The target was 6-carboxy-5,6,7,8-tetrahydropterin synthase, from the Terrabacteria group.

Target sequence: MYQLVVQVSFCGAHFLRDYEGPCANLHGHNYRVEARVSGSQLDGSGMLVDFKRVKQLLEDIVCPFDHRVTNEVPPFDEMNPTAENMARFVYGRLTEAVRPLGLKVDSVGIWETEKYGAFYSPGE

Starting minibinder: GSAEAFAFVRENYTEKGYATFKRLYEVYARQQGIDPAAPLKDEQLKQVLEIFGIFVENDPSYRNKNQ

Folding the sequences together gives this model.
Amino acid sequence: MYQLVVQVSFCGAHFLRDYEGPCANLHGHNYRVEARVSGSQLDGSGMLVDFKRVKQLLEDIVCPFDHRVTNEVPPFDEMNPTAENMARFVYGRLTEAVRPLGLKVDSVGIWETEKYGAFYSPGE
Amino acid sequence: GSAEAFAFVRENYTEKGYATFKRLYEVYARQQGIDPAAPLKDEQLKQVLEIFGIFVENDPSYRNKNQ
């Protein structure tokens, strides 16, 4: 079993609905996104998959959020754009994207700052 | 003030930069229950400028008139 780690970045702004703290007001983040992808079969070059391919898939998934007010981008027009909800959303999209490659997404993390991140992986 | 901030952004950033600042300002004002045409308080304006700064930091092409 091999696992690759791929990271991408984007920035955006958001506010939290139905929340009374300071973070309820519109504010910005430099987001770092981390995906862990696994499989057992190496190709003829000894790679599970080219890192650039996974990176591109991840970039395509987060591109709609980049330089945007996240609350205006579906599905976050209907749910709070928390790191937890974003991690789960990206996880689902990347899982669909890597399925044709025979790969499994183990987790996705969304870091709002250097210190605060939320990870999603399915419970089993 | 707000008028000075809009004038500064118009002078020093691209049309994309100015449009982005205007959008952030309007979203902030509406979320606070303030008419977007009205000036924000200095502390509120600081919040909008901080967000704008993050966007500019991550895409220098927003700013091309003074460089």

Every structure and every change in binding described here was predicted by computation, not measured.

## Step 1: Q31→R

The binder's Q31, in helix 2, lay against target F15 and hydrogen-bonded to the backbone of target A24 and L26. With arginine there, predicted affinity was higher, and the variant became the baseline. R31 kept the F15 contact and A24 bond but lost the L26 bond, while binder V27 gained contact with F15. Arginine's long stem may suit that aromatic ring, though the contacts did not clearly explain the gain.

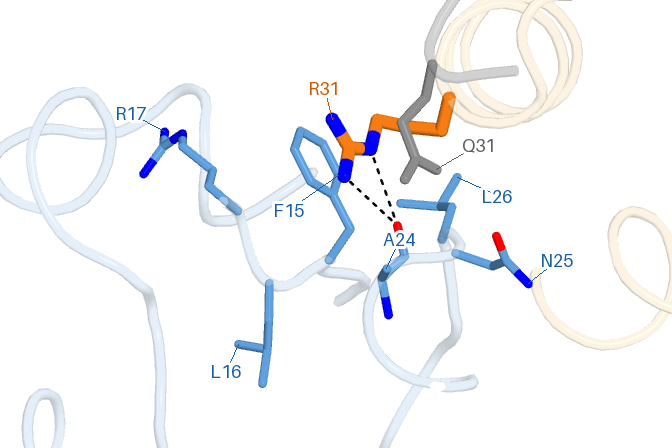
Q31→R near target F15, A24 and L26, with the old side chain gray, the new one orange and target residues blue. Here and below, any dashes link polar atoms that lie close in one sampled model; the discussion ignores those that don't recur across predictions.

## Step 2: Q32→R/I51→L

Q32, in helix 2, hydrogen-bonded to target N25, and I51, in helix 3, rested on target L26, H27 and G28. The pair gave lower predicted affinity and was dropped. R32 kept its bond and added packing on N25, L51 traded G28 for target A13, and binder V27 left target V69. Leucine's different branching may have shifted the fit, but either edit could have been responsible.

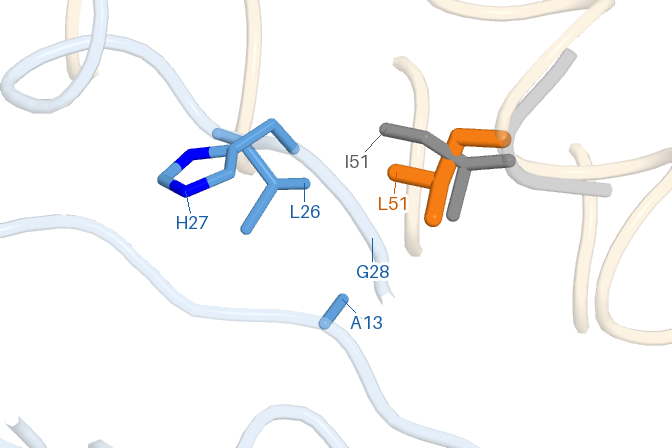
I51→L beside target A13, L26, H27 and G28.

## Step 3: R31→N/I54→F

R31 touched target F15 and bonded to the A24 backbone, while I54, in helix 3, covered target C11 and G28. Predicted affinity was far lower. N31 made the same contacts as the original glutamine, and F54 left C11 to lie on target G28, H29 and N30. The ring may have fitted poorly where isoleucine sat, although its effect was not isolated.

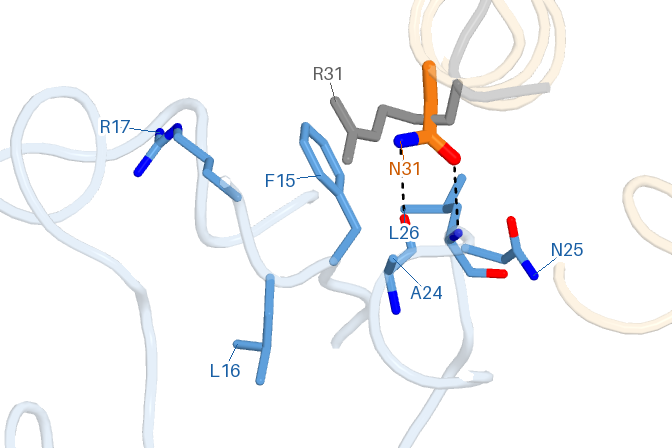
R31→N near target F15, A24 and L26.

## Step 4: Y28→Q

Y28, in helix 2, leaned on target L26. Glutamine left predicted affinity about the same, so tyrosine stayed. Q28 still reached L26, amid small gains and losses elsewhere, suggesting that this contact did not need an aromatic ring.

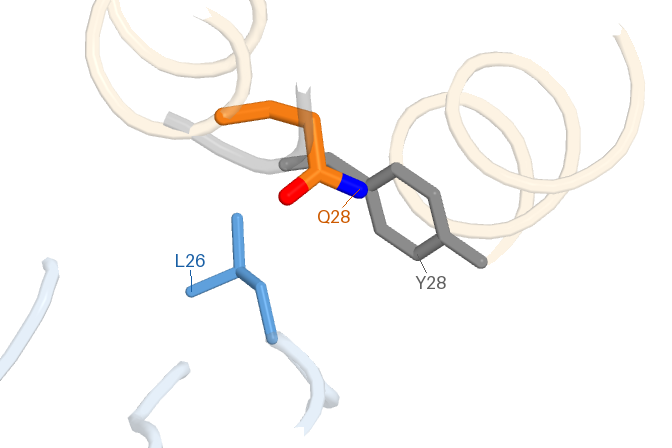
Y28→Q beside target L26.

## Step 5: F55→N/D59→Q

F55, in helix 3, spanned target C11, G12, A13 and H67, and made a backbone hydrogen bond to H67. D59, in the following loop, also touched H67. Replacing both gave far lower predicted affinity. No reliable binding pose emerged. Losing a broad hydrophobic ring was a plausible cause, but the loss of D59's charge could also have mattered.

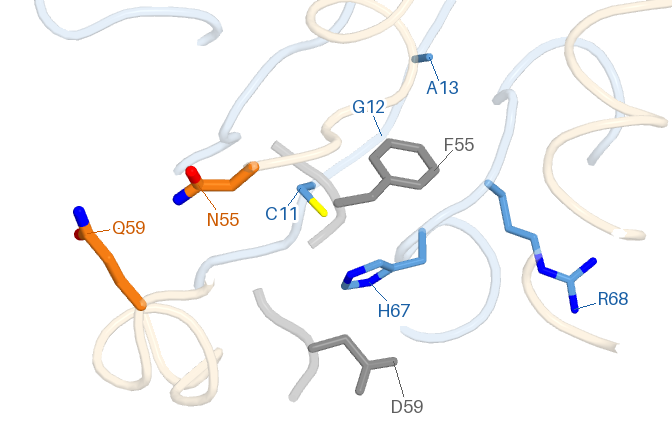
F55→N/D59→Q laid onto the baseline's pose, near target C11, G12, A13 and H67.

## Step 6: I54→H

I54 sat against C11 and G28 on the target's strands. This single edit made predicted affinity far lower. H54 retained only G28. A flat, polar ring probably could not replace the branched hydrocarbon against C11's nonpolar side chain.

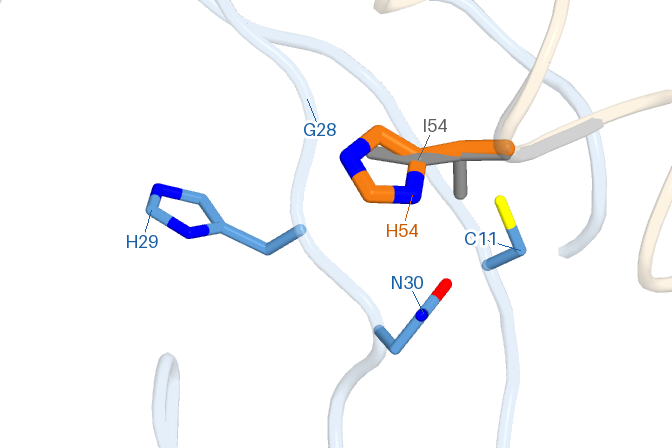
I54→H beside target C11, G28, H29 and N30.

## Step 7: V27→D/N58→W

V27, in helix 2, touched target F15, L26 and V69. N58, in helix 3, met target C11 and hydrogen-bonded to target N30. Predicted affinity came out far lower, and the binder could not be placed with confidence. A charge among hydrophobic residues or a bulky ring at a small polar site could each have caused this.

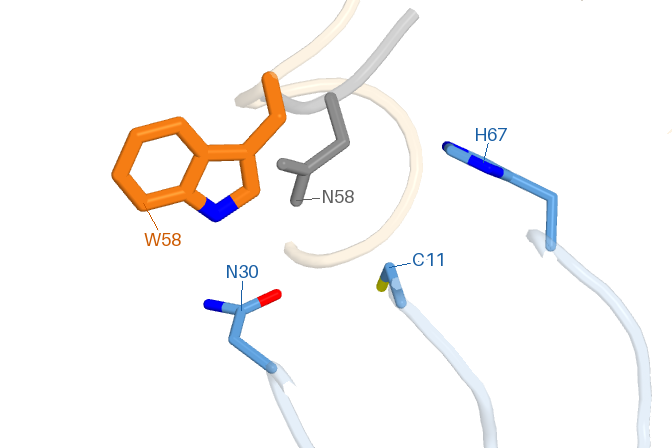
N58→W near target C11, N30 and H67.

## Step 8: Y28→N

The baseline's Y28 still lay against target L26. Asparagine gave lower predicted affinity and was not kept. N28 only grazed L26, and binder I51 lost target G28. In this setting asparagine, shorter than glutamine, apparently lacked the reach.

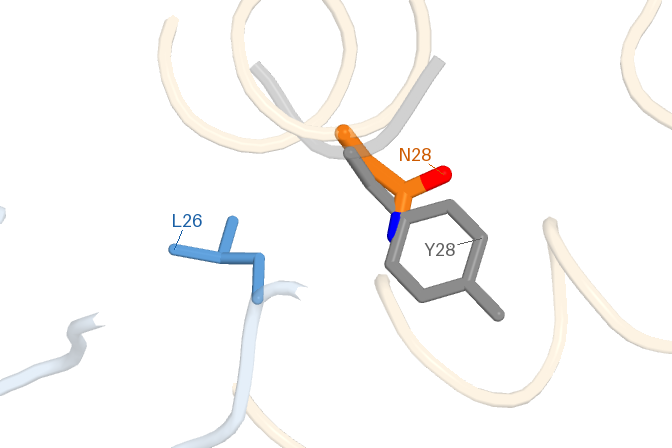
Y28→N beside target L26.

## Step 9: R31→V

R31 combined packing on target F15 with a bond to the target's A24 backbone. Predicted affinity was essentially unchanged with valine, and arginine remained. V31 touched F15 without any hydrogen bond, and binder V27 lost its F15 contact. Nonpolar contact at position 31 therefore seemed sufficient, without a charge or bond.

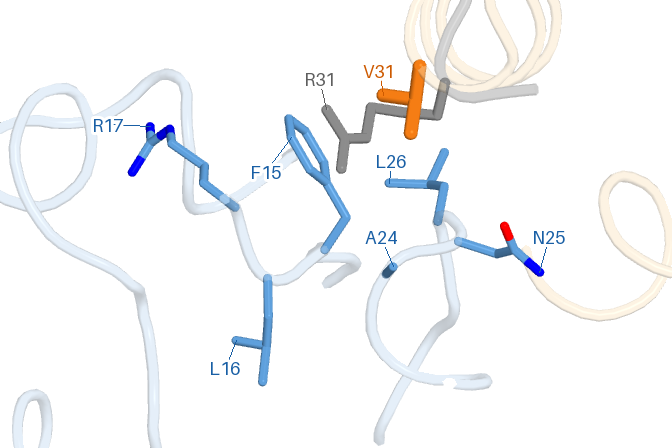
R31→V near target F15 and A24.

## Step 10: I51→V/I54→V

I51 covered target L26, H27 and G28, and I54 covered target C11 and G28. Trimming a carbon from each left predicted affinity far lower. Both lost G28, and V54 merely brushed target C11, H29 and N30. New contacts from binder L24 and R31 did not compensate. Glycine has no side chain, so the binder probably had to supply the bulk over G28.

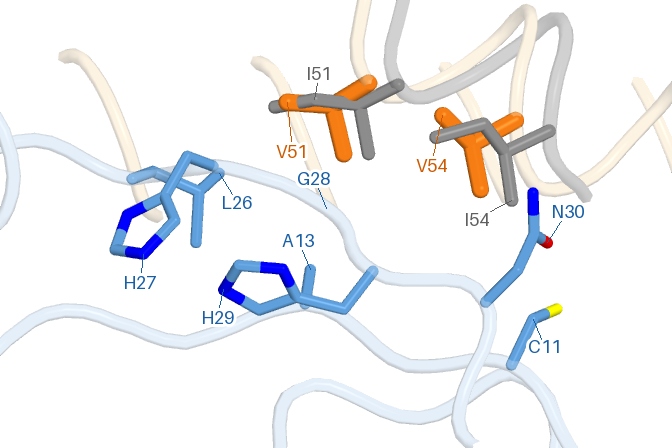
I51→V/I54→V against target C11, L26, H27 and G28.

## Step 11: T20→S/Y28→N

T20, in helix 2, had no lasting target contact, while Y28 rested on target L26. Together the edits gave higher predicted affinity, and both entered the baseline. S20 made no steady contact either, but N28 now packed on L26. R31 added a bond to the target's L16 backbone, I51 traded target G28 for A13, V27 lost target F15, and F55 lost A13. Since Y28→N alone had been unfavorable, serine made the difference in this pairing, perhaps by altering how helix 2 sat.

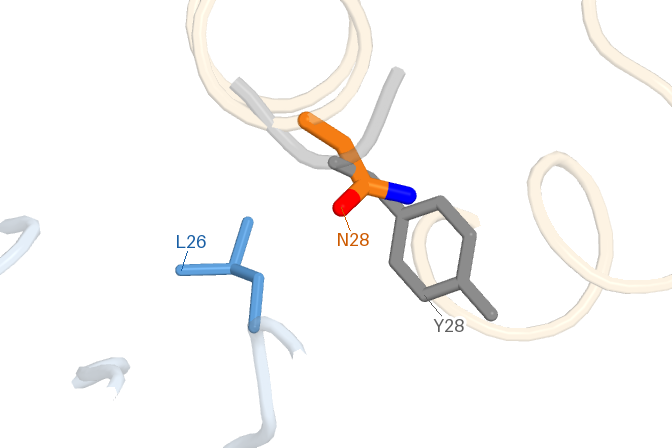
Y28→N next to target L26.

## Step 12: R10→K/N64→D

Neither R10, in helix 1, nor N64, in the terminal loop, touched the target steadily. Predicted affinity was lower, so both were retained. The replacements also stayed clear, but binder N28 lost target L26. The contacts did not reveal how these remote edits acted.

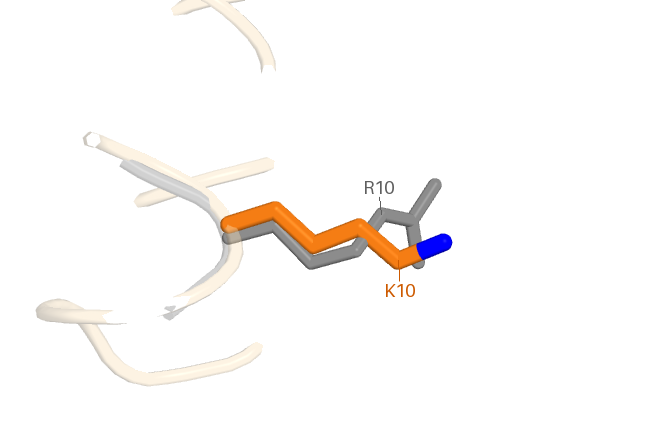
R10→K, with no target residue close enough to draw.

## Step 13: N28→L/F55→T

N28 touched target L26, and F55 lay across target C11, G12 and H67. The result was far lower predicted affinity. The model found no dependable pose. As in step 5, removing the phenyl ring was the likely cause, though again a second edit accompanied it.

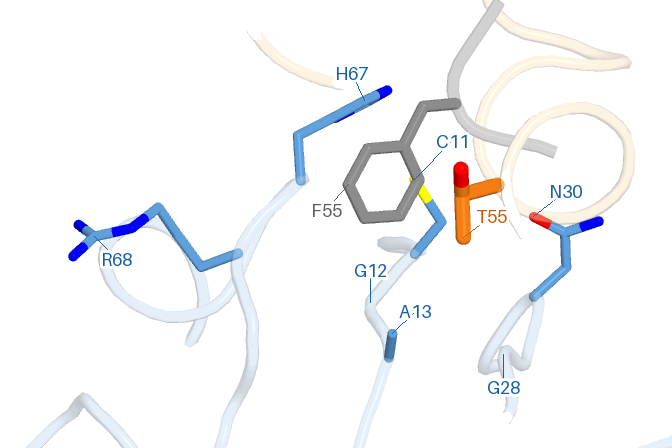
F55→T near target C11, G12, A13 and H67.

## Step 14: A19→E/R31→Q

A19, in helix 2, had no steady target contact. R31 met target F15 and bonded to the L16 and A24 backbone. This pair had lower predicted affinity. E19 made no steady contact, Q31 lost the L16 bond while adding packing on target N25, and binder N28 left target L26. The result agreed with step 1's preference for arginine over glutamine, although E19 may have contributed.

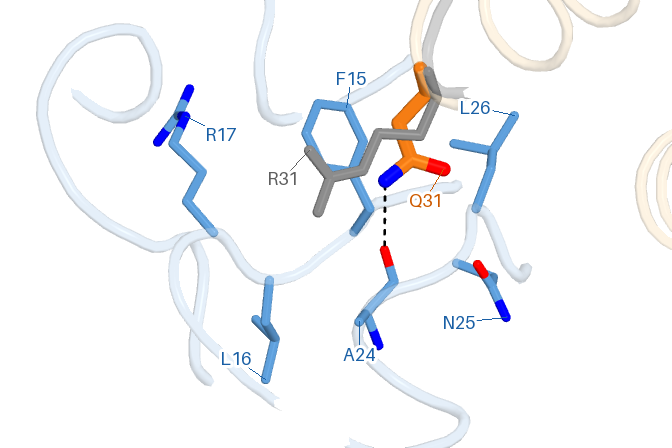
R31→Q near target F15, L16, A24 and N25.

## Step 15: N58→P/D59→S

N58 touched target C11 and bonded to target N30, while D59 lay against target H67. Predicted affinity fell far below the baseline's. S59 hydrogen-bonded to H67, but P58 had no steady contact, and among other shifts binder I54 lost C11. Proline could not make the N30 bond and may have distorted the end of helix 3, though serine's share was unknown.

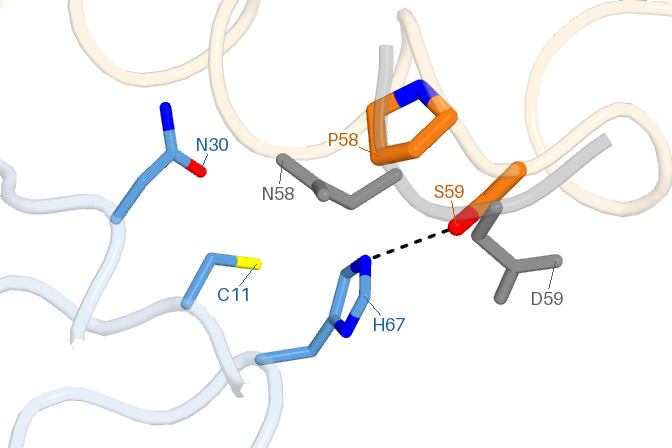
N58→P/D59→S near target C11, N30 and H67.

## Step 16: I51→V/Y62→I

I51 rested on target A13, L26 and H27, and the loop residue Y62 on target H67. With both replaced, predicted affinity was lower. V51 kept those partners, but I62 scarcely reached H67, and binder V27 lost target L26. New contacts with target N25 and R68 did not make up for this. Losing ring-to-ring packing on H67 may have mattered, as may the smaller V51.

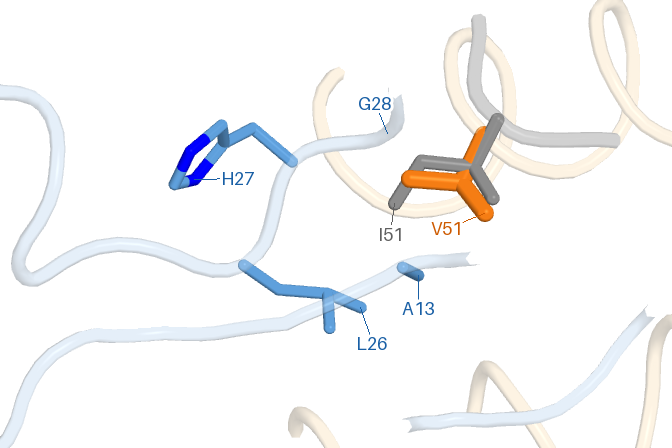
I51→V beside target A13, L26 and H27.

## Step 17: F6→K

F6, in helix 1, made no sustained contact with the target. Lysine left predicted affinity about level and was not adopted. K6 also stayed clear, which probably explained the tolerance for such different chemistry.

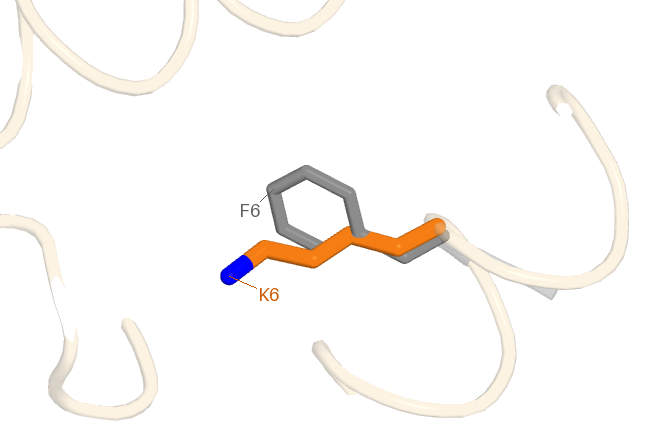
F6→K, with no target residue near enough to show.

## Step 18: N58→Q

N58 packed against target C11 and hydrogen-bonded to target N30. Lengthening it by one carbon gave lower predicted affinity. Q58 kept C11 but lost the bond, and binder N28 lost target L26. The longer side chain probably carried its amide out of position for N30.

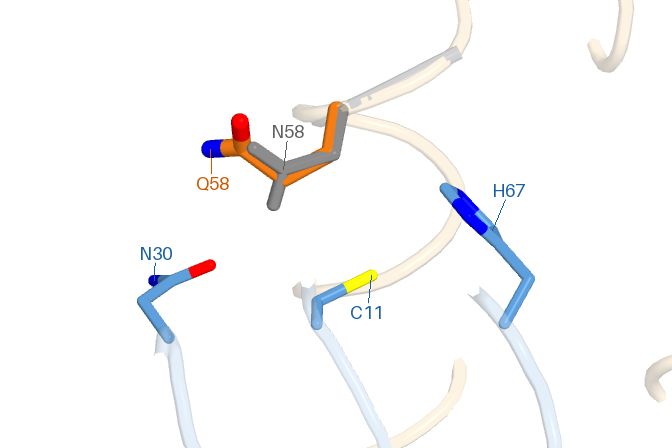
N58→Q near target C11, N30 and H67.

## The final design

The best design was the baseline from step 11, carrying T20→S/Y28→N/Q31→R. Its predicted affinity was far higher than the starting design's, and its interface was modelled with confidence.

Final sequence: GSAEAFAFVRENYTEKGYASFKRLYEVNARRQGIDPAAPLKDEQLKQVLEIFGIFVENDPSYRNKNQ

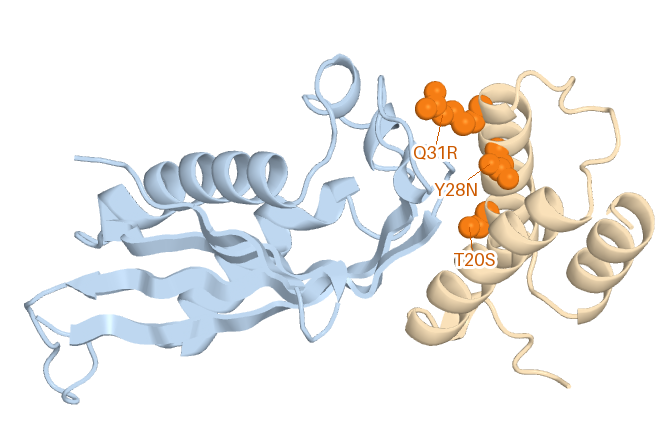
The final complex, with the target pale blue, the binder pale orange and the side chains that differ from the start as orange spheres.

## What the target wanted

The predictions favored hydrophobic packing from helix 3 against the target's strands, with binder I51, I54 and F55 covering C11, G12, A13, H27 and G28. The clearest evidence was for I54, where histidine alone was very costly, while I51 and F55 were changed only in pairs. Binder position 58 favored a short amide able to bond to target N30. D59 and Y62 flanked target H67, though neither was tested alone.

On helix 2, the predictions favored keeping V27 nonpolar against target L26 and V69, on the evidence of one paired edit. Position 31 did best with arginine or valine against target F15. Position 28 accepted tyrosine or glutamine against target L26, with asparagine favored only alongside S20. The binder's R23 salt bridge to target E72 was never tested, and its Q32 bond to target N25 was never probed alone.

The changes to avoid, by these predictions, were rings at binder position 54, shortening both isoleucines, small polar replacements for F55, a charge at 27, and longer side chains or proline at 58.